The starting design was an 81-residue minibinder that lay against its target, a DUF4364 domain-containing protein from Eubacteriales, mainly through its first and third helices. All structures and outcomes described here came from computational prediction, and none was confirmed by experiment.

Target sequence: MADLKTLYRLIILYMLANTKLPLSNTQITGFMLDQEYTNYFIIQKSFSDLEAADLISSEPTYSNTFYQITEEGRYTLELFQDKISDSIKHDVHEFLSANDSEIHREAEASADYYSVEGGRYEVRCRIRSGSRSILDLTLEVSTKEQAAAISRNWSSGYIDAYTGLMDLLLK

Starting binder sequence: MTLQEKFFETNLELADMIMEEEDVAEILLKRDELANLIDEIYKELGYVDGDLETFREYLKEMEEELKRNHPDAYEEYLRRR

Folding the sequences together gives this model.
Amino acid sequence: MADLKTLYRLIILYMLANTKLPLSNTQITGFMLDQEYTNYFIIQKSFSDLEAADLISSEPTYSNTFYQITEEGRYTLELFQDKISDSIKHDVHEFLSANDSEIHREAEASADYYSVEGGRYEVRCRIRSGSRSILDLTLEVSTKEQAAAISRNWSSGYIDAYTGLMDLLLK
Amino acid sequence: MTLQEKFFETNLELADMIMEEEDVAEILLKRDELANLIDEIYKELGYVDGDLETFREYLKEMEEELKRNHPDAYEEYLRRR
């Protein structure tokens, strides 16, 4: 029987292997906490262990980190995935299915903010289709609260923002 | 060792302490160490990092939970910090 540290790593690999899109730290952590498998700090250690072993790769943003499984990770999962119970596999598939549209939106649209000189903030809002950049917008705002709000709302608002810009600028 | 490397090493220690059910007062002291490292990292960065802010929120929830569930250990922690 795999120990608990091994099981948590395998669950993360299983989640990443069963979707075509990258998953964020928040998405994976939220799932594992909601299922009560373990606690936040053990989950973060599991990400660190997997990355150090080159079983996952990461793309950090200012607001979150996105993960993908590597070929070494797929091979490891293939060797040991029978150590993951059918109940846990079911929970993973149910989560991925129930959150499919949110996962797609977060993969298509990203936003980050950072402080700049003068106590102001910049928010970078992006829309991507695969490797193609569709929109790359930088907004300057005066407060951290404004920057955080724009960043939080981008994944649900990017279609309206794009459509509004096109309506305004195309005659 | 960078502050980011120190932060991750300290989190590994905290995670192991929790998994092995070590003394609650010791866990609270390690929690403080992580929270202080987040403050130091913010001083270097000059901006809010979303992953670290989430970490800070969970560290606060952990302190509140341990205070509620282990009041004697929490009092010991206050004497030691």

Binder residues L14, A15 and I18 of helix 1 and F55, L59 and M62 of helix 3 gathered around target F41. Helix 1 also reached target K5, I42 and K45, while helix 3 met target L33, Y40 and Q44. Binder Y47, G50 and D51 lay along the target stretch from Y62 to T65.

The first step, V48->P, replaced a binder loop residue that rested against target K144. The variant underperformed the start by a wide margin in silico and could not be placed on the target with confidence. Proline restricts the backbone and lacks an amide hydrogen, so it may have distorted the loop leading into helix 3.

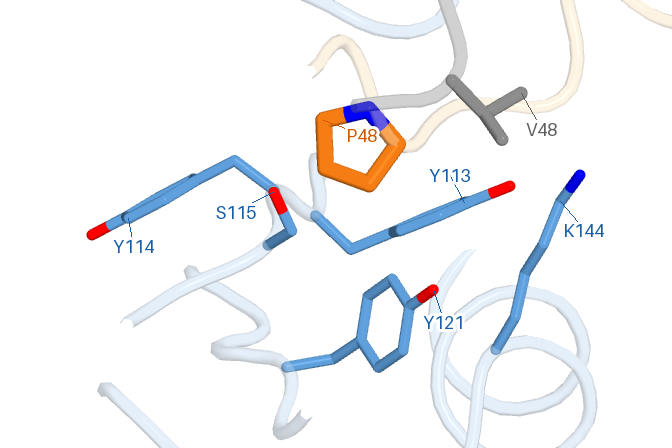
V48->P is overlaid on the earlier design's pose, with the old side chain in gray, the new one in orange, and target Y113, Y114, S115, Y121 and K144 in blue. Here and below, any dashes link polar atoms that lie close in one sampled model; the text goes by what most predictions agree on, which may be fewer bonds.

In binder helix 3, M62->F changed a residue in contact with target F41. The modelled interface improved, and this variant became the best design so far. F62 kept the contact with F41, binder I18 and M19 gained contacts with target N39 and L4 respectively, and binder A15 lost its contact with F41. A rigid aromatic ring probably fitted against the target's ring better than flexible methionine had.

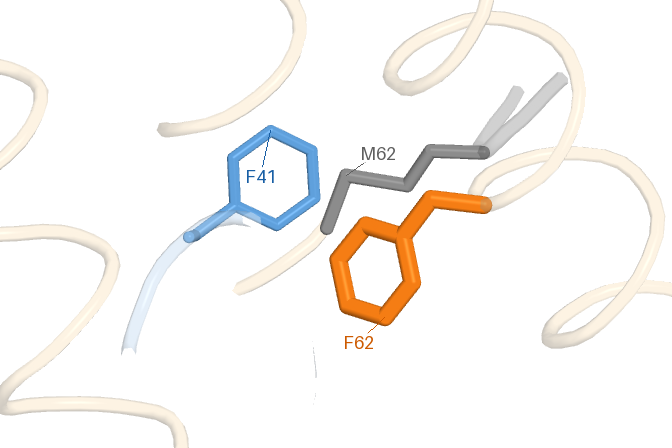
M62->F is shown beside target F41.

At the same position, F62->D exchanged the ring lying against target F41 for a short acidic side chain. This replacement underperformed in silico, so F62 stayed. D62 still touched F41, but the recently gained contacts with target N39 and L4 disappeared. A carboxylate was presumably a poor partner for a nonpolar ring.

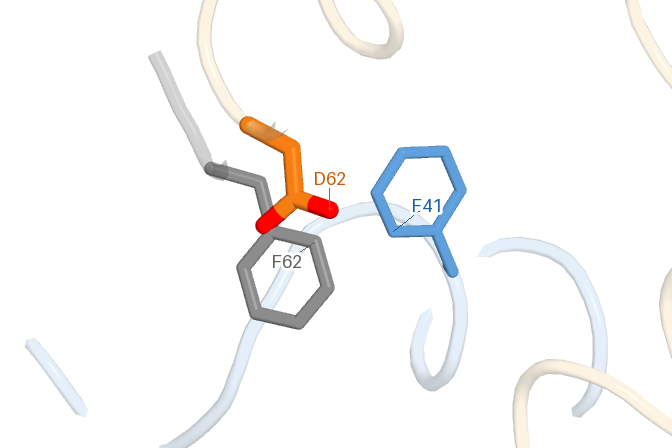
F62->D is shown with target F41.

G50->Q added a side chain in binder helix 3, where glycine only grazed target Y62 and S63. The modelled interface deteriorated sharply, leaving no reliable placement, and glycine was retained. In the starting design, the backbone of G50 had formed a hydrogen bond with that of target Y62, and so close an approach may have left no room for glutamine.

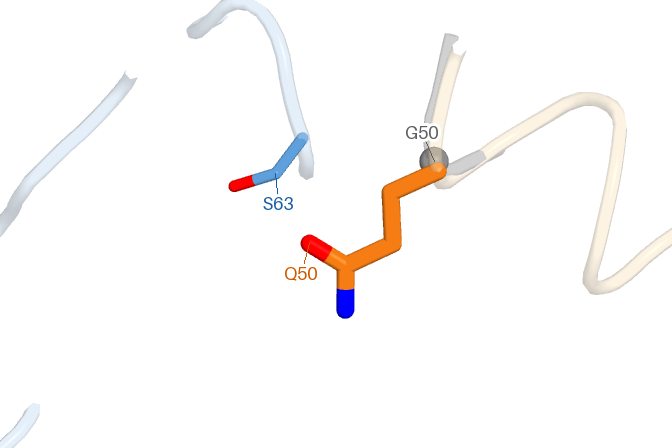
G50->Q is overlaid on the earlier design's pose near target S63.

The next step, D51->E, lengthened a binder side chain that lay against target N64 and formed a hydrogen bond with T65. The variant outperformed the best design so far in silico and took its place. E51 preserved these interactions and added a hydrogen bond to the backbone of T65, while binder N11 gained one to the backbone of target F41. The extra methylene probably gave the same charge a better reach toward the target strand.

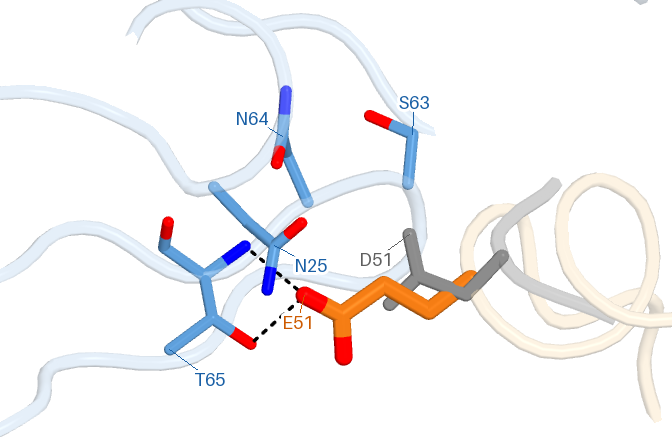
D51->E is shown among target N25, S63, N64 and T65.

With F62 and E51 in place, L59->Y altered another helix 3 residue that touched target F41. It underperformed severely in silico and was discarded. No dependable arrangement of the complex emerged, which suggested that a larger ring tipped with a hydroxyl was hard to accommodate in the nonpolar cluster around F41.

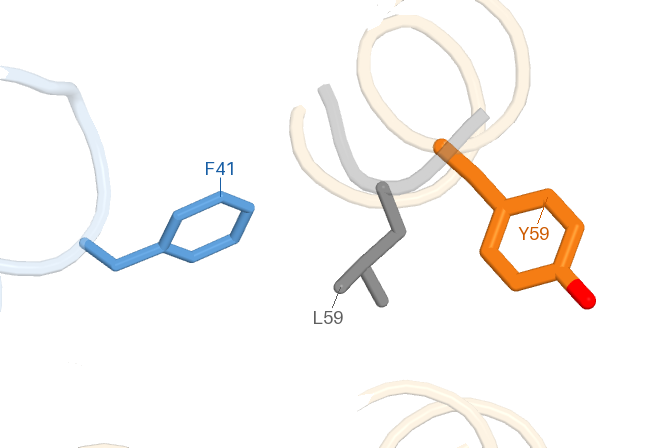
L59->Y is overlaid on the earlier design's pose beside target F41.

Y58->F removed the hydroxyl from a binder tyrosine that leaned on target L33 and Y40. The modelled interface deteriorated greatly, the binder's position became uncertain, and tyrosine was kept. A polar group may have mattered here, although the contacts of Y58 included no hydrogen bond to the target and did not explain so large an effect.

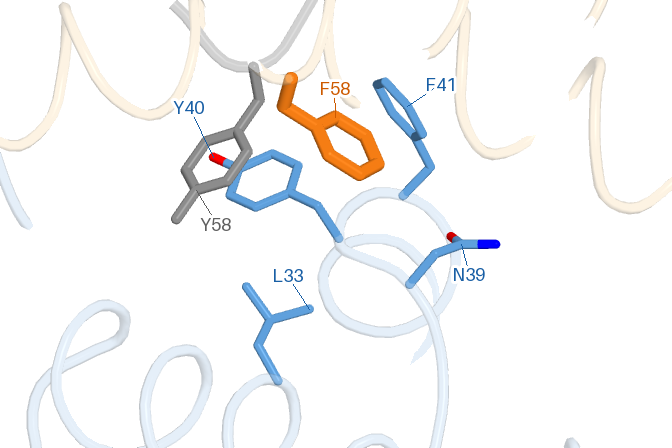
Y58->F is shown with target L33, N39, Y40 and F41.

Binder L59, still in contact with target F41, was then changed by L59->F. The variant underperformed in silico and was not carried forward. F59 touched F41, as binder R31 and L34 now did, and binder M19 reached target K45. However, the salt bridge from binder D16 to target K5 was lost, along with the contacts to target N39 and L4. The bulkier ring may have shifted the packing at the expense of helix 1.

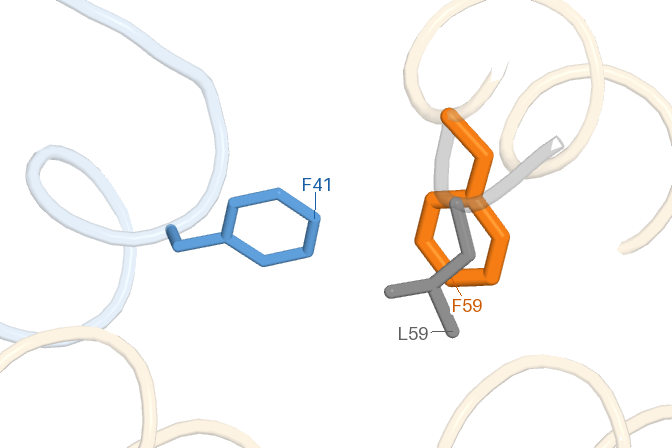
L59->F is shown next to target F41.

In helix 1, L12->S put a small polar residue where a binder leucine had rested against target K45. The modelled interface improved greatly, making this variant the best design so far. S12 remained against K45 and formed a hydrogen bond with it. Elsewhere, binder Y58 gained contact with target F41, and binder I18 lost contact with target N39. A hydroxyl can accept a hydrogen bond from the charged end of a lysine, which probably made serine a more suitable neighbour than leucine.

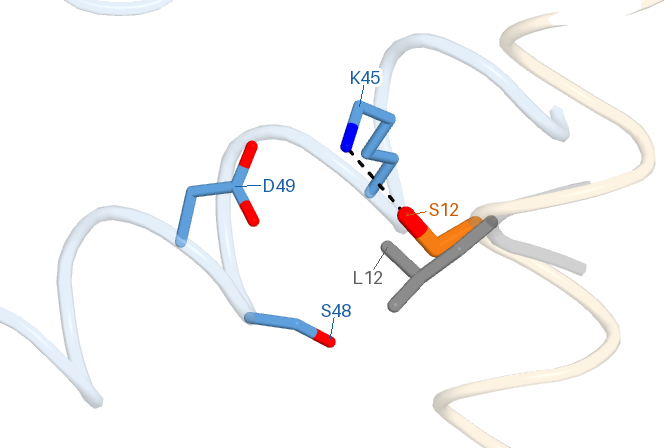
Binder L12->S is shown with target K45, S48 and D49.

On this new background, Y58->H replaced the binder ring that now touched target L33, Y40 and F41. The modelled interface was essentially unchanged, and Y58 remained. H58 kept the contacts with Y40 and F41 but not L33, so that contact appeared dispensable. Since histidine was tolerated where phenylalanine had not been, the position may have favored a ring with a polar group, though the two were tested on different backgrounds.

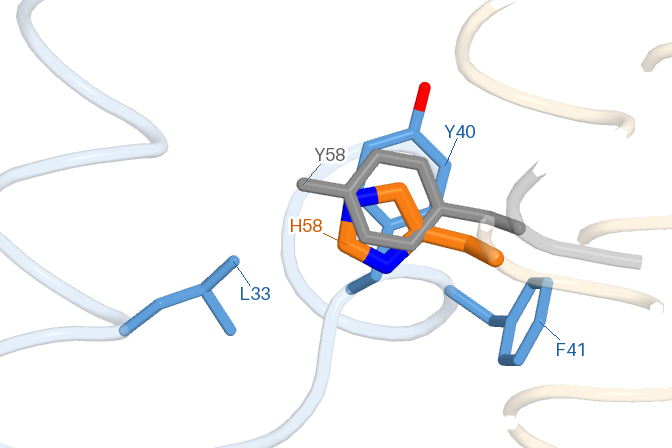
Y58->H is shown with target L33, Y40 and F41.

F62->W enlarged a binder ring that faced target F41. In silico, this variant fell far short, and it was set aside. W62 still met F41, and binder E51 gained a contact with target N25 and a backbone hydrogen bond with target S63, but the backbone bond between binder G50 and target Y62 was lost. The indole may have displaced helix 3, in which case phenylalanine offered the best balance of size and nonpolar surface among the residues tried here.

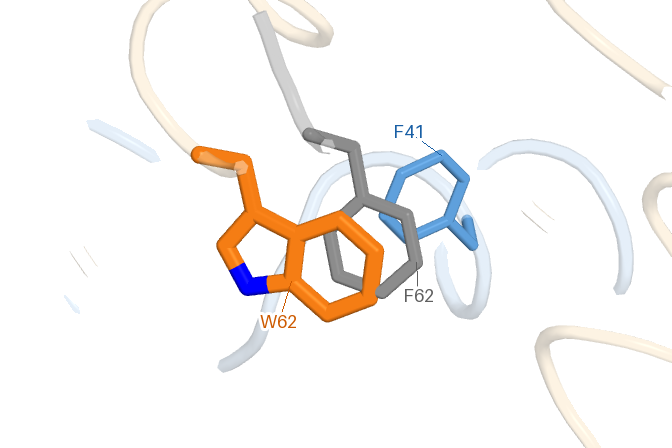
F62->W is shown beside target F41.

A15->E introduced a longer, charged side chain where a binder alanine sat against target I42 and K45. A large deterioration of the modelled interface followed, with no trustworthy placement of the binder, and alanine stayed. Despite the nearby lysine, the space was probably too tight for glutamate, or too sheltered for its charge.

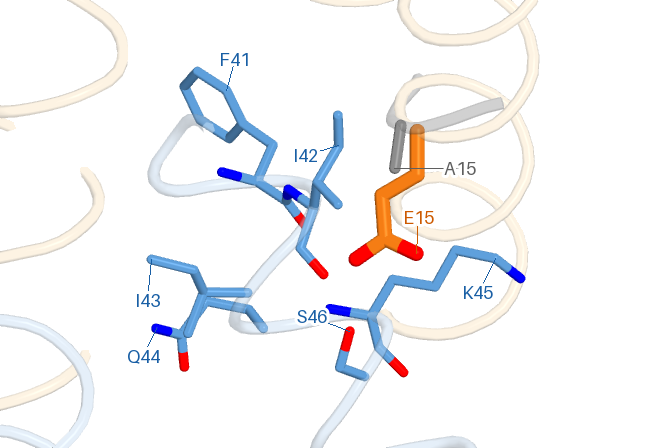
A15->E is overlaid on the earlier design's pose with target F41, I42, I43, Q44, K45 and S46.

The following step, N11->L, removed the binder amide that formed a hydrogen bond with the backbone of target F41. The variant performed about as well in silico as the best design so far, which kept N11. L11 made contact with target F41 and Q44, and binder E51 reached target S63, while binder F55 lost touch with F41. The new packing may have roughly offset the interactions given up.

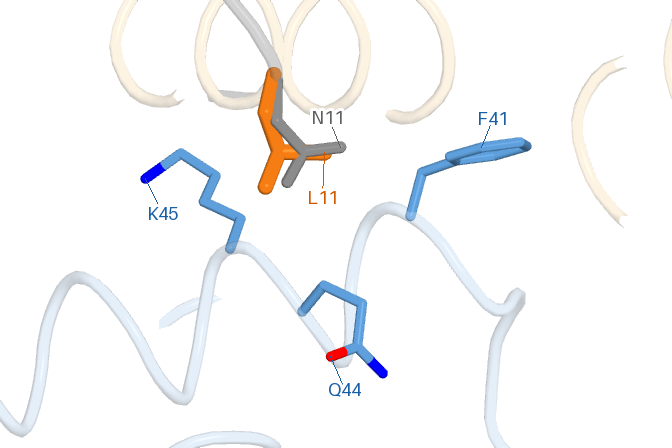
N11->L is shown with target F41, Q44 and K45.

In the binder loop, Y47->W changed a ring that lay against target Y62 and Y114. The modelled interface neither improved nor deteriorated appreciably, so tyrosine was retained. W47 touched the same partners, suggesting that either aromatic side chain could supply the surface needed.

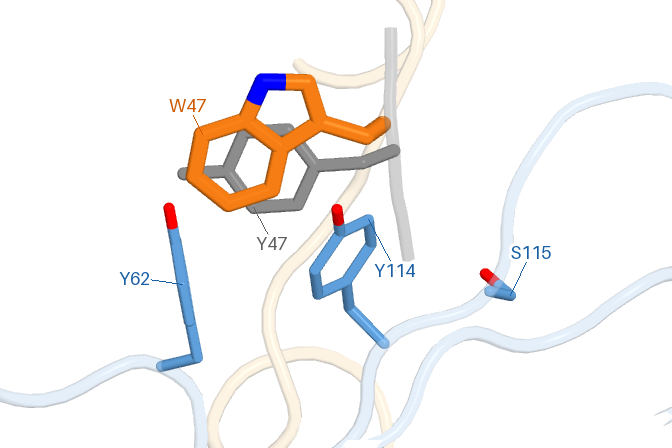
Y47->W is shown with target Y62, Y114 and S115.

L59->F was then tried on the design carrying S12, again replacing the binder leucine next to target F41. This time the modelled interface held about level, and L59 stayed. F59 contacted F41 without the losses in helix 1 seen earlier. The hydrogen bond from S12 may have steadied that helix, but the larger ring offered no advantage on either background.

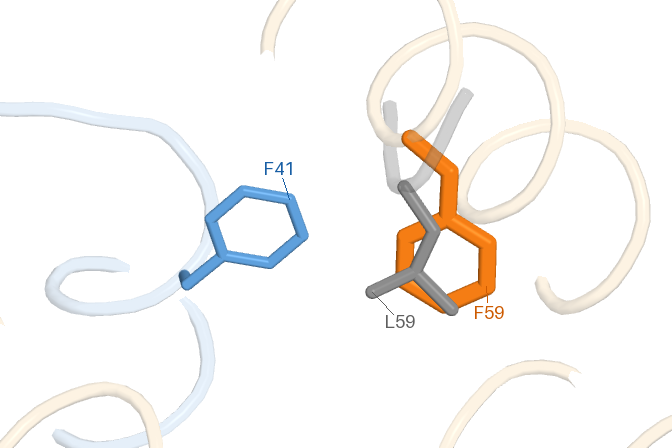
L59->F is shown with target F41.

D49->L made a nonpolar residue of a binder loop aspartate that had only brushed target Y62. The replacement underperformed in silico and was dropped. L49 settled against Y62, so the contacts alone did not account for the result. Aspartate may have better supported the shape of the loop or its exposure to water.

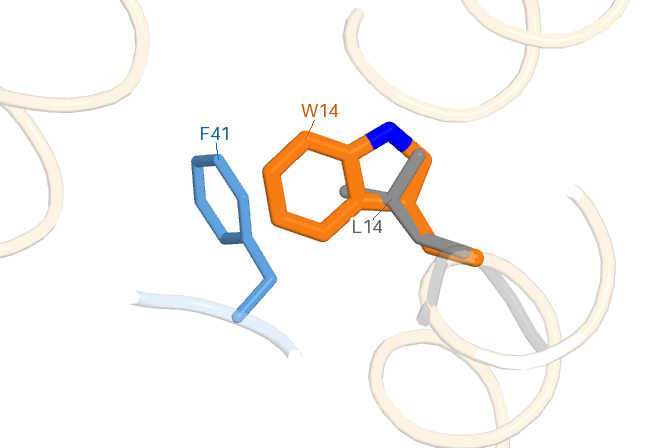
L14->W is overlaid on the earlier design's pose beside target F41.



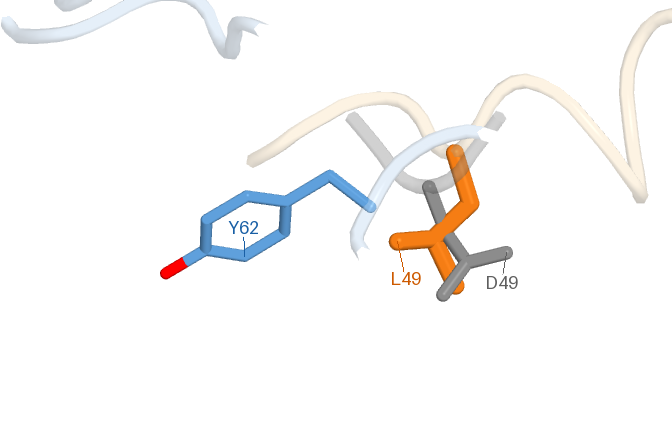
Binder D49->L is shown next to target Y62.

In the step just before that loop replacement, L14->W had enlarged a binder helix 1 residue in contact with target F41. The modelled interface deteriorated drastically, no reliable complex was obtained, and leucine was kept. Tryptophan probably overfilled the crowded space around F41.

The best design overall carried L12->S/D51->E/M62->F. It far outperformed the start in silico, and its interface was predicted with confidence.

Final binder sequence: MTLQEKFFETNSELADMIMEEEDVAEILLKRDELANLIDEIYKELGYVDGELETFREYLKEFEEELKRNHPDAYEEYLRRR

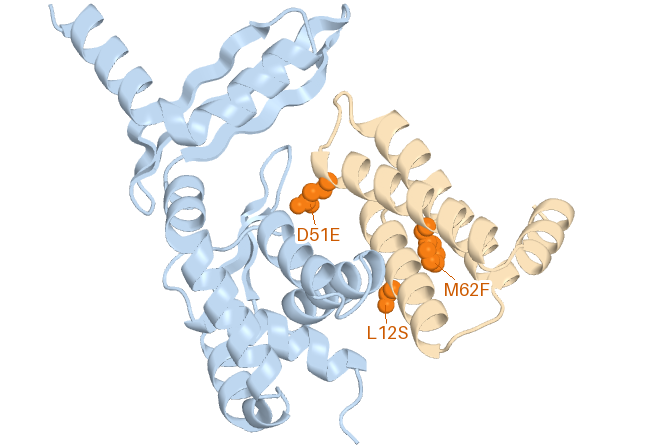
The whole final complex is shown with the target in pale blue, the binder in pale orange, and the side chains from L12->S/D51->E/M62->F as orange spheres.

The predictions favored a binder that enclosed target F41 in closely fitted nonpolar side chains, supplied by L14, I18, F55, L59 and F62, with a small A15 against target I42 and K45. Around this core they favored matched polar groups: binder S12 for target K45, an acidic D16 for target K5 and K45, and the longer acid E51 for target T65. On the binder, position 58 did best with a ring bearing a polar group, whereas position 47 accepted tyrosine or tryptophan and position 11 asparagine or leucine. The changes they disfavored were tryptophan at 14 or 62, tyrosine at 59, phenylalanine at 58, an acid at 15 or 62, and proline at 48, leucine at 49 or glutamine in place of G50, where the loop led into helix 3.